Interviewer: A tryptophan sits among the arginines and acidic residues of a helical patch on our target, metallo-beta-lactamase type 2. The target sequence is: MTARFVEVADRVHVLRDPLLRVNVTLVVGDGAALLVDTLSTAGQARELADAARAVTPHPWTIVNTHHHFDHCFGNATLAADPPRPVYAHAQAAAVLRDHPDELRRAAAEEMRAEQPELAAELARTELLAPTHPVHGEAVLDVGGRRVVLHHPGHGHTDADLVVHVPDADVLVAGDLVEQSGPPAFEESYPVQWPDAVAALLRLTTPATVVVPGHGEPVDVDFVREQHAQLARQAWLIRAGHTGSAPPERVAAESPFGARPGLIAARRGYAELDGAA

The starting design, a 71-residue minibinder, is: MEETRKRFEALAANAEHQIDKLREVLKKSKSGDPEAKKEIERLMDSLLGLFPMMFEAYLEIEKEEKEEEEE

The predicted pose of the binder on its target:
């Protein structure tokens, strides 16, 4: 089944990749567009380009929400010829620039057991590092539309970037908000993550459409629920760390389940020790 | 200072939202409903995360105000 863009607000469209359920957001202005995230492979990125052309003929600028492969490995296909601006947090840009072989290897290893054909393709994907690093905030003009890129602090990674489209009341949260399953904690800052989500909640109104990194677009109530779950887990981590409890004790009480909770507890203990 | 107060307000607003949901579940539920019990316990558990973070944010506000007075 070929994925296509669905309009979720005035000239803001979301495509959900059926392979890994990643969301790509297309913002259309007068004579310009913005494409948020680029999926996993050159093949996917070519199909994404075709889907975007069904919506608009305009040239696009690219934003990556973070450096994980399912959000940025399509950059080269979408932005190398002709060259197009690619925005990301400065640290995400640096990882893609300085460690591309490590990123390909890690992505392939992650997928090898369940999706060996995808893993092989990830291992040989040409990467294009973001050309426009963002540190805290950047304001873009997308054909007369104001679009704000925010780094809300450490959360899913140390380099998450959210995309705010104020005139449409849309917030693209990346993996700071997860709808299709529990949040992923492998490179995360679980003690700080609730504060990052609180920061993005401050950008919302009751009517805001929030686009998670994976899964269906959500409302602000969903984000408040996940914020509360993240806050509970962060507090369990702090209490367990203070009491010298093994991370497994924290994991057993995690609102996200024992396995994601164990990863979060180990990451959170390292975070509190200054080792993350 | 302004960011620390904003952090507190965001946490307080979400706590208020969770309390509102808790009252709504109690109003709509029938006695002994196991799904309502699970939802009530989940909502109470969420507040156990939000309230300590609110107190932490309050202590940060107080610390920053004291540092400003000492300058």
């Amino acid at each position: 089944m070929t994925a296509r863009f669905v309009e979720v607000a005035d000239r803001v469209h979301v495509l959900r990749d059926p392979l890994l359920r990643v969301n790509v957001t297309l913002v259309v202005g007068d004579g310009a567009a913005l494409l948020v995230d680029t999926l996993s492979t050159a093949g996917q990125a070519r199909e994404l380009a075709d889907a975007a052309r069904a919506v608009t003929p305009h040239p696009w600028t690219i934003v990556n929400t973070h450096h994980h492969f399912d959000h940025c490995f399509g950059n080269a296909t979408l932005a190398a010829d002709p060259p197009r601006p690619v925005y990301a947090h400065a640290q995400a840009a640096a990882v893609l620039r300085d460690h591309p072989d490590e990123l390909r290897r890690a992505a392939a290893e992650e997928m090898r057991a369940e999706q060996p054909e995808l893993a092989a393709e990830l291992a040989r994907t040409e990467l294009l590092a973001p050309t426009h690093p963002v540190h805290g905030e950047a304001v873009l003009d997308v054909g007369g539309r104001r679009v704000v890129l925010h780094h809300p602090g450490h959360g899913h990674t140390d380099a998450d970037l959210v995309v705010h489209v104020p005139d449409a009341d849309v917030l693209v949260a990346g993996d700071l908000v997860e709808q299709s399953g529990p949040p992923a904690f492998e490179e995360s800052y679980p003690v700080q993550w609730p504060d990052a989500v609180a920061a993005l909640l401050r950008l919302t109104t009751p009517a805001t459409v929030v686009v998670p990194g994976h899964g269906e677009p959500v409302d602000v109530d969903f984000v408040r629920e996940q914020h509360a779950q993240l806050a509970r887990q962060a507090w369990l981590i702090r209490a367990g760390h203070t009491g010298s409890a093994p991370p497994e004790r924290v994991a057993a009480e995690s609102p996200f389940g024992a396995r994601p909770g164990l990863i979060a507890a180990r990451r959170g203990y390292a975070e509190l020790d200054g080792a993350a | 200072m302004e960011e620390t107060r904003k952090r507190f307000e965001a946490l307080a607003a979400n706590a208020e939202h969770q309390i509102d949901k808790l009252r709504e579940v109690l109003k709509k539920s029938k006695s002994g409903d196991p799904e309502a019990k699970k939802e009530i316990e989940r909502l109470m558990d969420s507040l156990l995360g939000l309230f300590p973070m609110m107190f932490e944010a309050y202590l940060e506000i107080e610390k920053e105000e004291k540092e400003e007075e000492e300058e």

How do they meet?

Designer: The binder's first helix runs past the target's Asp195, Arg202 and Arg224, while its second meets Arg232, Trp235 and Arg238. All structures and binding effects here are computed rather than measured, and may be mistaken.

Interviewer: Tell me whether Q18A with M53D affects binding.

Designer: It seems to: predicted binding weakens sharply, so we drop this candidate. The binder's Gln18, in the first helix, rests on the target's Ala228, and Met53, in the second, on Pro194 and Ala231. With both changed, no reliable pose emerges. Burying a charge against nonpolar residues may be costly, but either change could be responsible.

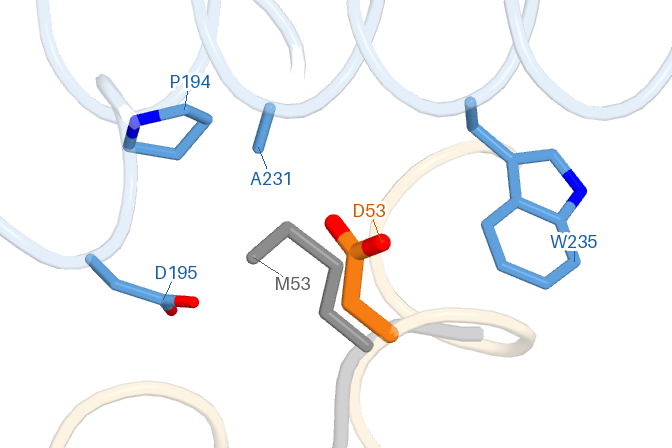
M53D laid onto the earlier pose near Pro194, Ala231 and Trp235, with the old side chain gray, the new one orange and target residues blue. These views use one predicted model apiece and draw its polar contacts as dashes; the text goes by what most predictions agree on, which may be fewer bonds.

Interviewer: Does D45S tend to improve or spoil binding?

Designer: It is predicted to do neither, and we keep the starting design. In the second helix, Asp45 forms a salt bridge with the target's Arg232. Serine offers a hydrogen bond instead, which apparently suffices here.

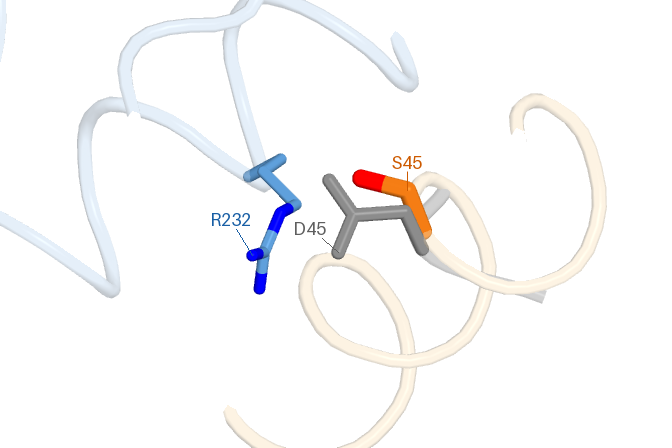
D45S beside the target's Arg232.

Interviewer: Predict the consequence of A10E for target engagement.

Designer: Probably weaker engagement, so alanine stays. Ala10, in the first helix, only grazes the target's Ala198 and Arg202. Glutamate might seem a natural partner for that arginine, but the pose becomes uncertain. Perhaps it is too long for the space.

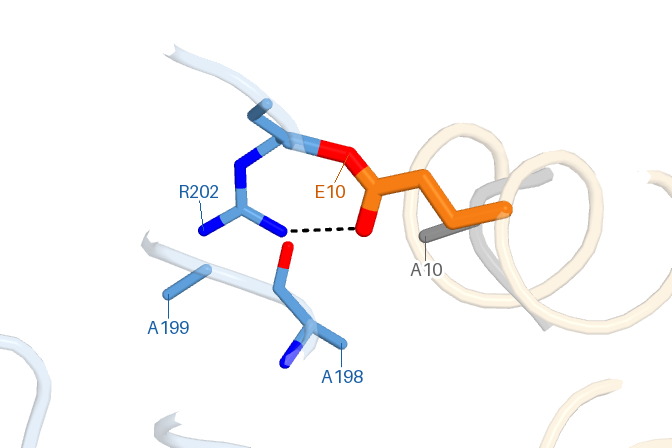
A10E near the target's Ala198, Ala199 and Arg202.

Interviewer: Does N14T affect binding?

Designer: It seems to: predicted binding improves greatly, and this becomes the parent sequence, the one further changes build on. Asn14, in the first helix, lies against the target's Arg224 and hydrogen-bonds to its backbone and to His227. Threonine hydrogen-bonds to both residues and extends the packing to His227 and Ala228, while the binder's Ala10 settles onto Ala198. Its hydroxyl and methyl groups plausibly suit a tight, partly polar spot.

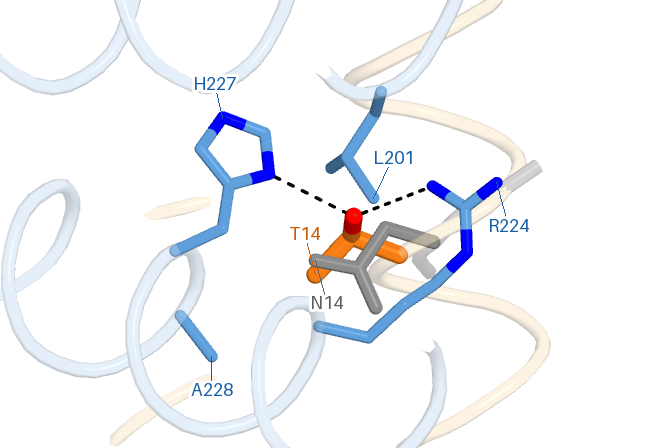
N14T among the target's Leu201, Arg224, His227 and Ala228.

Interviewer: Does T14W tend to help or hurt?

Designer: It tends to hurt badly in the prediction, so Thr14 remains. Its hydrogen bonds and close fit against the target give way to no dependable pose at all. The large indole ring probably has nowhere to go.

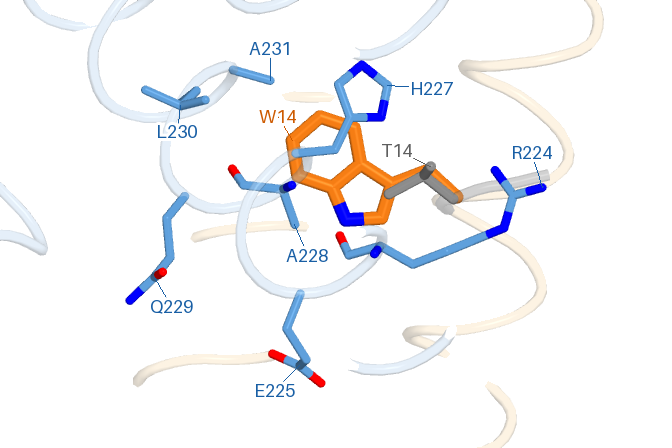
T14W laid onto the earlier pose near the target's Arg224, His227, Ala228 and Ala231.

Interviewer: What do you predict for A10D with H17F?

Designer: Probably stronger engagement, and both enter the parent sequence. Asp10 keeps alanine's contact with the target's Ala198 and adds a salt bridge to Arg202, while the binder's Glu3 loses its own bridge to that arginine. Further along the first helix, Phe17 gives up histidine's hydrogen bond to Asp221 but lies across Asp221, Arg224 and Glu225, whose carbon stems can support a ring. The second helix adjusts too: Asp45 gains a backbone hydrogen bond with Arg232, Leu48 eases off it, and Met53 trades Pro194 for Trp235. Neither change can take the credit alone.

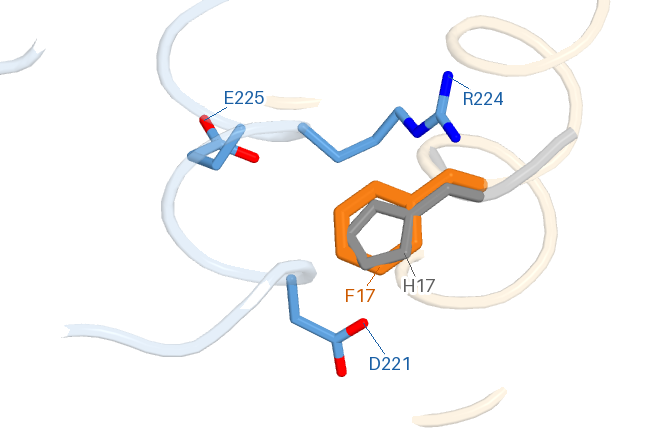
H17F against the target's Asp221, Arg224 and Glu225.

Interviewer: Tell me whether G49Q makes a difference.

Designer: It seems to: modelled binding falls steeply, and we keep glycine. Gly49, in the second helix, just brushes the target's Ala231, Arg232 and Trp235. With glutamine there is no trustworthy pose, suggesting that having no side chain lets the helices approach closely.

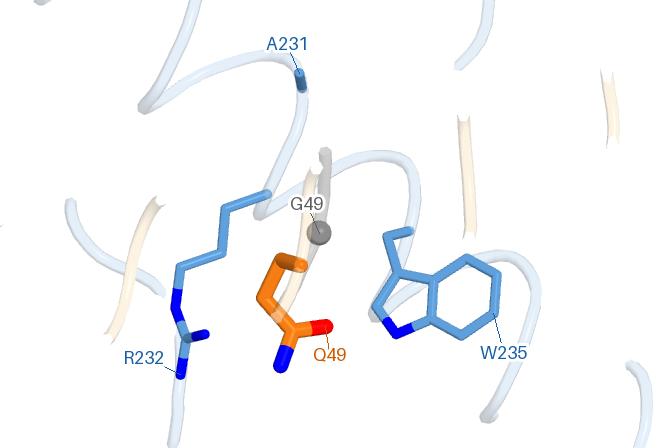
G49Q near the target's Ala231, Arg232 and Trp235.

Interviewer: Does M53L tend to improve or spoil binding?

Designer: It tends to improve predicted binding, so Leu53 joins the parent sequence. Both side chains press on the target's Ala231 and Trp235, so the contacts alone don't explain the gain. Leucine is less flexible and favors helices, which may help it fill this nonpolar patch.

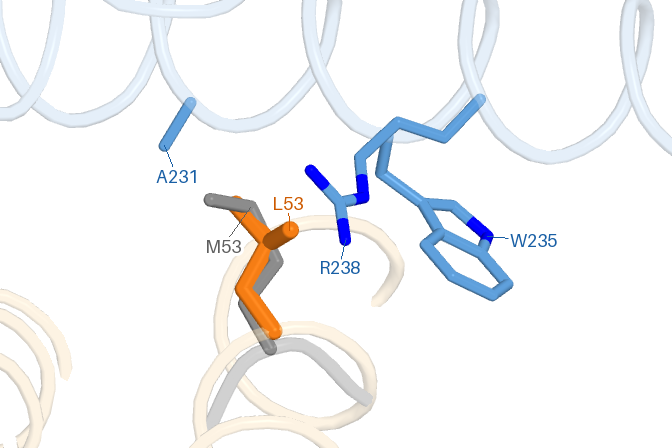
M53L beside the target's Ala231, Trp235 and Arg238.

Interviewer: Predict the consequence of D45S together with P52M.

Designer: Probably much weaker engagement, and neither is kept. Ser45 retains the packing and backbone hydrogen bond with the target's Arg232 but loses the salt bridge. Met52, also in the second helix, leans on Trp235 as proline does. The lost charge is a suspect, though this pair cannot establish that.

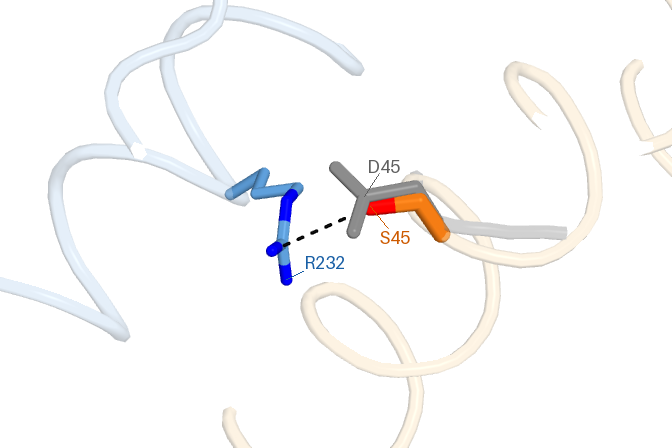
D45S, from the paired changes, beside the target's Arg232.

Interviewer: Does D45S alone affect binding in this parent sequence?

Designer: It seems to: predicted binding drops heavily, so Asp45 stays. Serine keeps the backbone hydrogen bond and adds another to the target's Arg232, but the salt bridge and packing go. The same change is neutral in the starting design, so the adjusted interface may rely more on this aspartate.

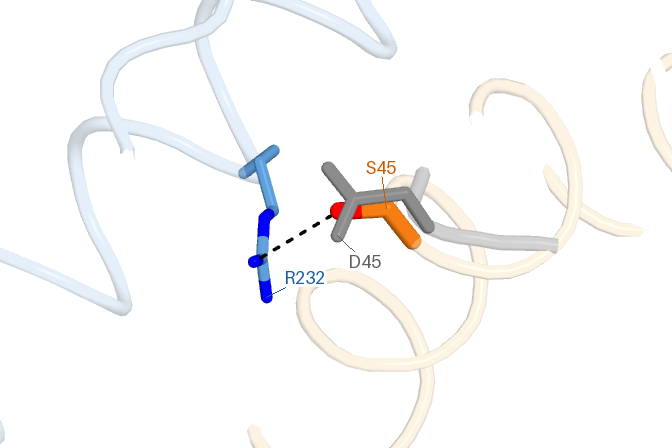
D45S on its own beside the target's Arg232.

Interviewer: Is D10Y likely to improve or spoil binding?

Designer: It is expected to spoil it severely, and we retain Asp10. Aspartate nestles against the target's Ala198 and Arg202, pairing with the arginine's charge. Tyrosine finds no lasting contact, and the binder adopts a different pose. Taken with the glutamate result, this suggests only short side chains fit.

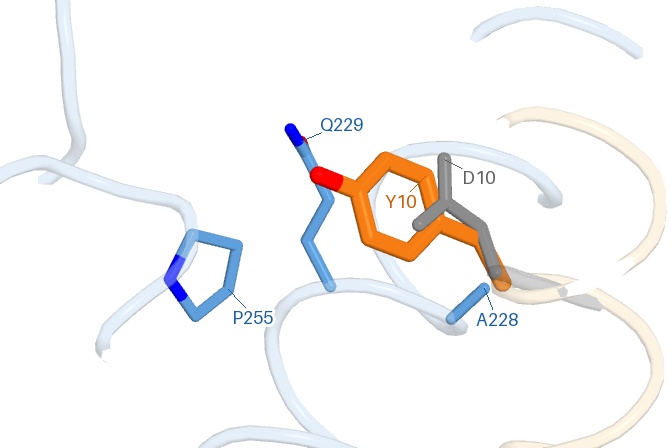
D10Y with the old binder laid onto the new pose, showing the target's Ala228, Gln229 and Pro255.

Interviewer: What is the likely consequence of P52M alone?

Designer: Probably no change in engagement, so proline stays. Either residue supplies a nonpolar surface for the target's Trp235. Elsewhere, the binder's Phe17 regains contact with Glu225, Arg7 loses its salt bridge to Asp195, and Asp10 packs less on Arg202. This points to D45S as the main liability in the earlier pair.

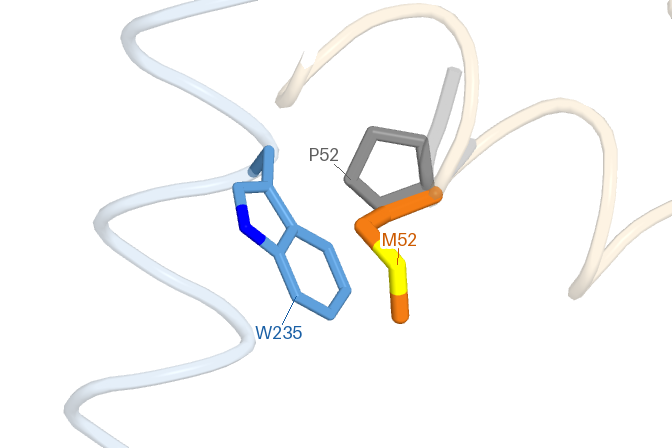
P52M against the target's Trp235.

Interviewer: Tell me whether K21Y affects binding.

Designer: It seems to: computed binding is far weaker, and lysine is kept. Lys21, in the first helix, bridges to the target's Asp221 and Glu225 in the starting design, but now only skims Glu225. Tyrosine leaves the pose unresolved. So light a contact hardly explains that, although losing a positive charge near acidic residues, or adding a ring, could matter.

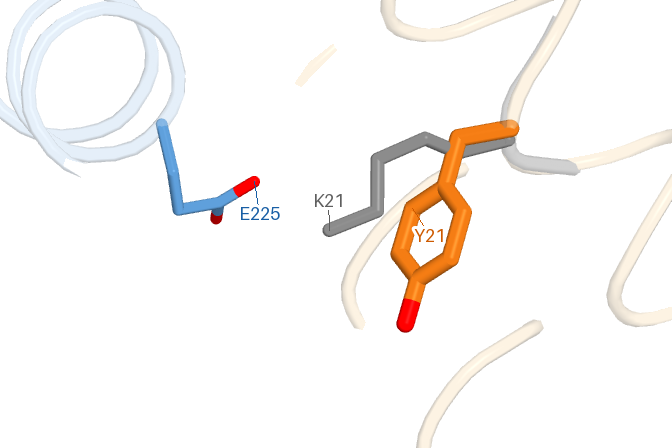
K21Y laid onto the earlier pose near the target's Glu225.

Interviewer: Does L48N tend to improve or spoil binding?

Designer: Neither, as predicted, and the parent sequence stands. Both leucine and asparagine sit at the fringe of the second helix's contact, scarcely reaching the target's Arg232 and Trp235. The binder's Asp45 loses its packing and salt bridge with Arg232 at no evident cost, so that bridge cannot be the whole explanation for D45S.

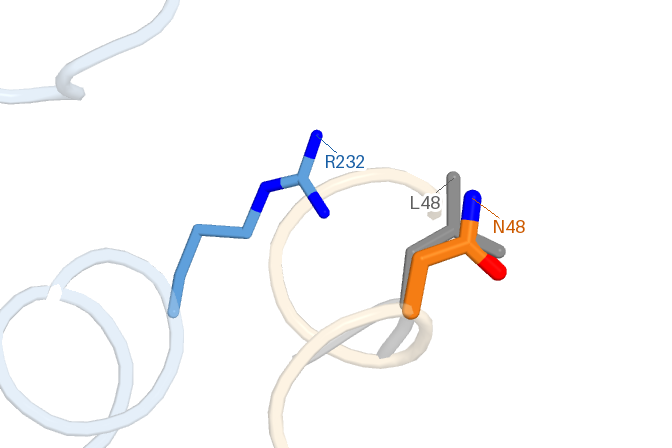
L48N near the target's Arg232.

Interviewer: Which design comes out best overall?

Designer: The one carrying A10D, N14T, H17F and M53L, with a confidently modelled interface and far better predicted binding than the start. Its sequence is: MEETRKRFEDLAATAEFQIDKLREVLKKSKSGDPEAKKEIERLMDSLLGLFPLMFEAYLEIEKEEKEEEEE

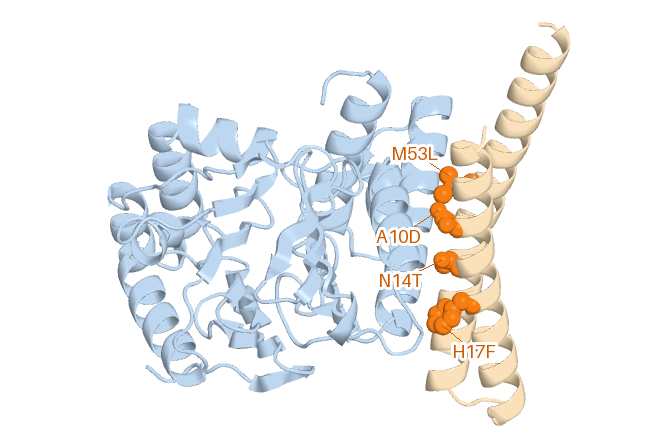
The final complex, with the target pale blue, the binder pale orange and the side chains that differ from the start as orange spheres.

Interviewer: So what does this target want from a binder?

Designer: The predictions favor close-fitting side chains surrounded by complementary charges. On the binder's first helix, they favor small, polar Thr14 against the target's Arg224, His227 and Ala228. Short, acidic Asp10 by Arg202 and aromatic Phe17 over Asp221 and Arg224 are supported as a pair.

On the second helix, they favor glycine at 49 and nonpolar residues over the target's Ala228, Ala231 and Trp235: Leu50, Leu53, and proline or methionine at 52. Asp45 is preferred opposite Arg232, while position 48 tolerates asparagine. The binder's Arg7, Arg42 and Glu56 pair with Asp195, Glu225 and Arg238, though no candidate tests them.

The predictions argue against long or bulky residues at binder positions 10, 14 and 49, tyrosine at 21, serine at 45 in the refined interface, and aspartate at 53 combined with alanine at 18.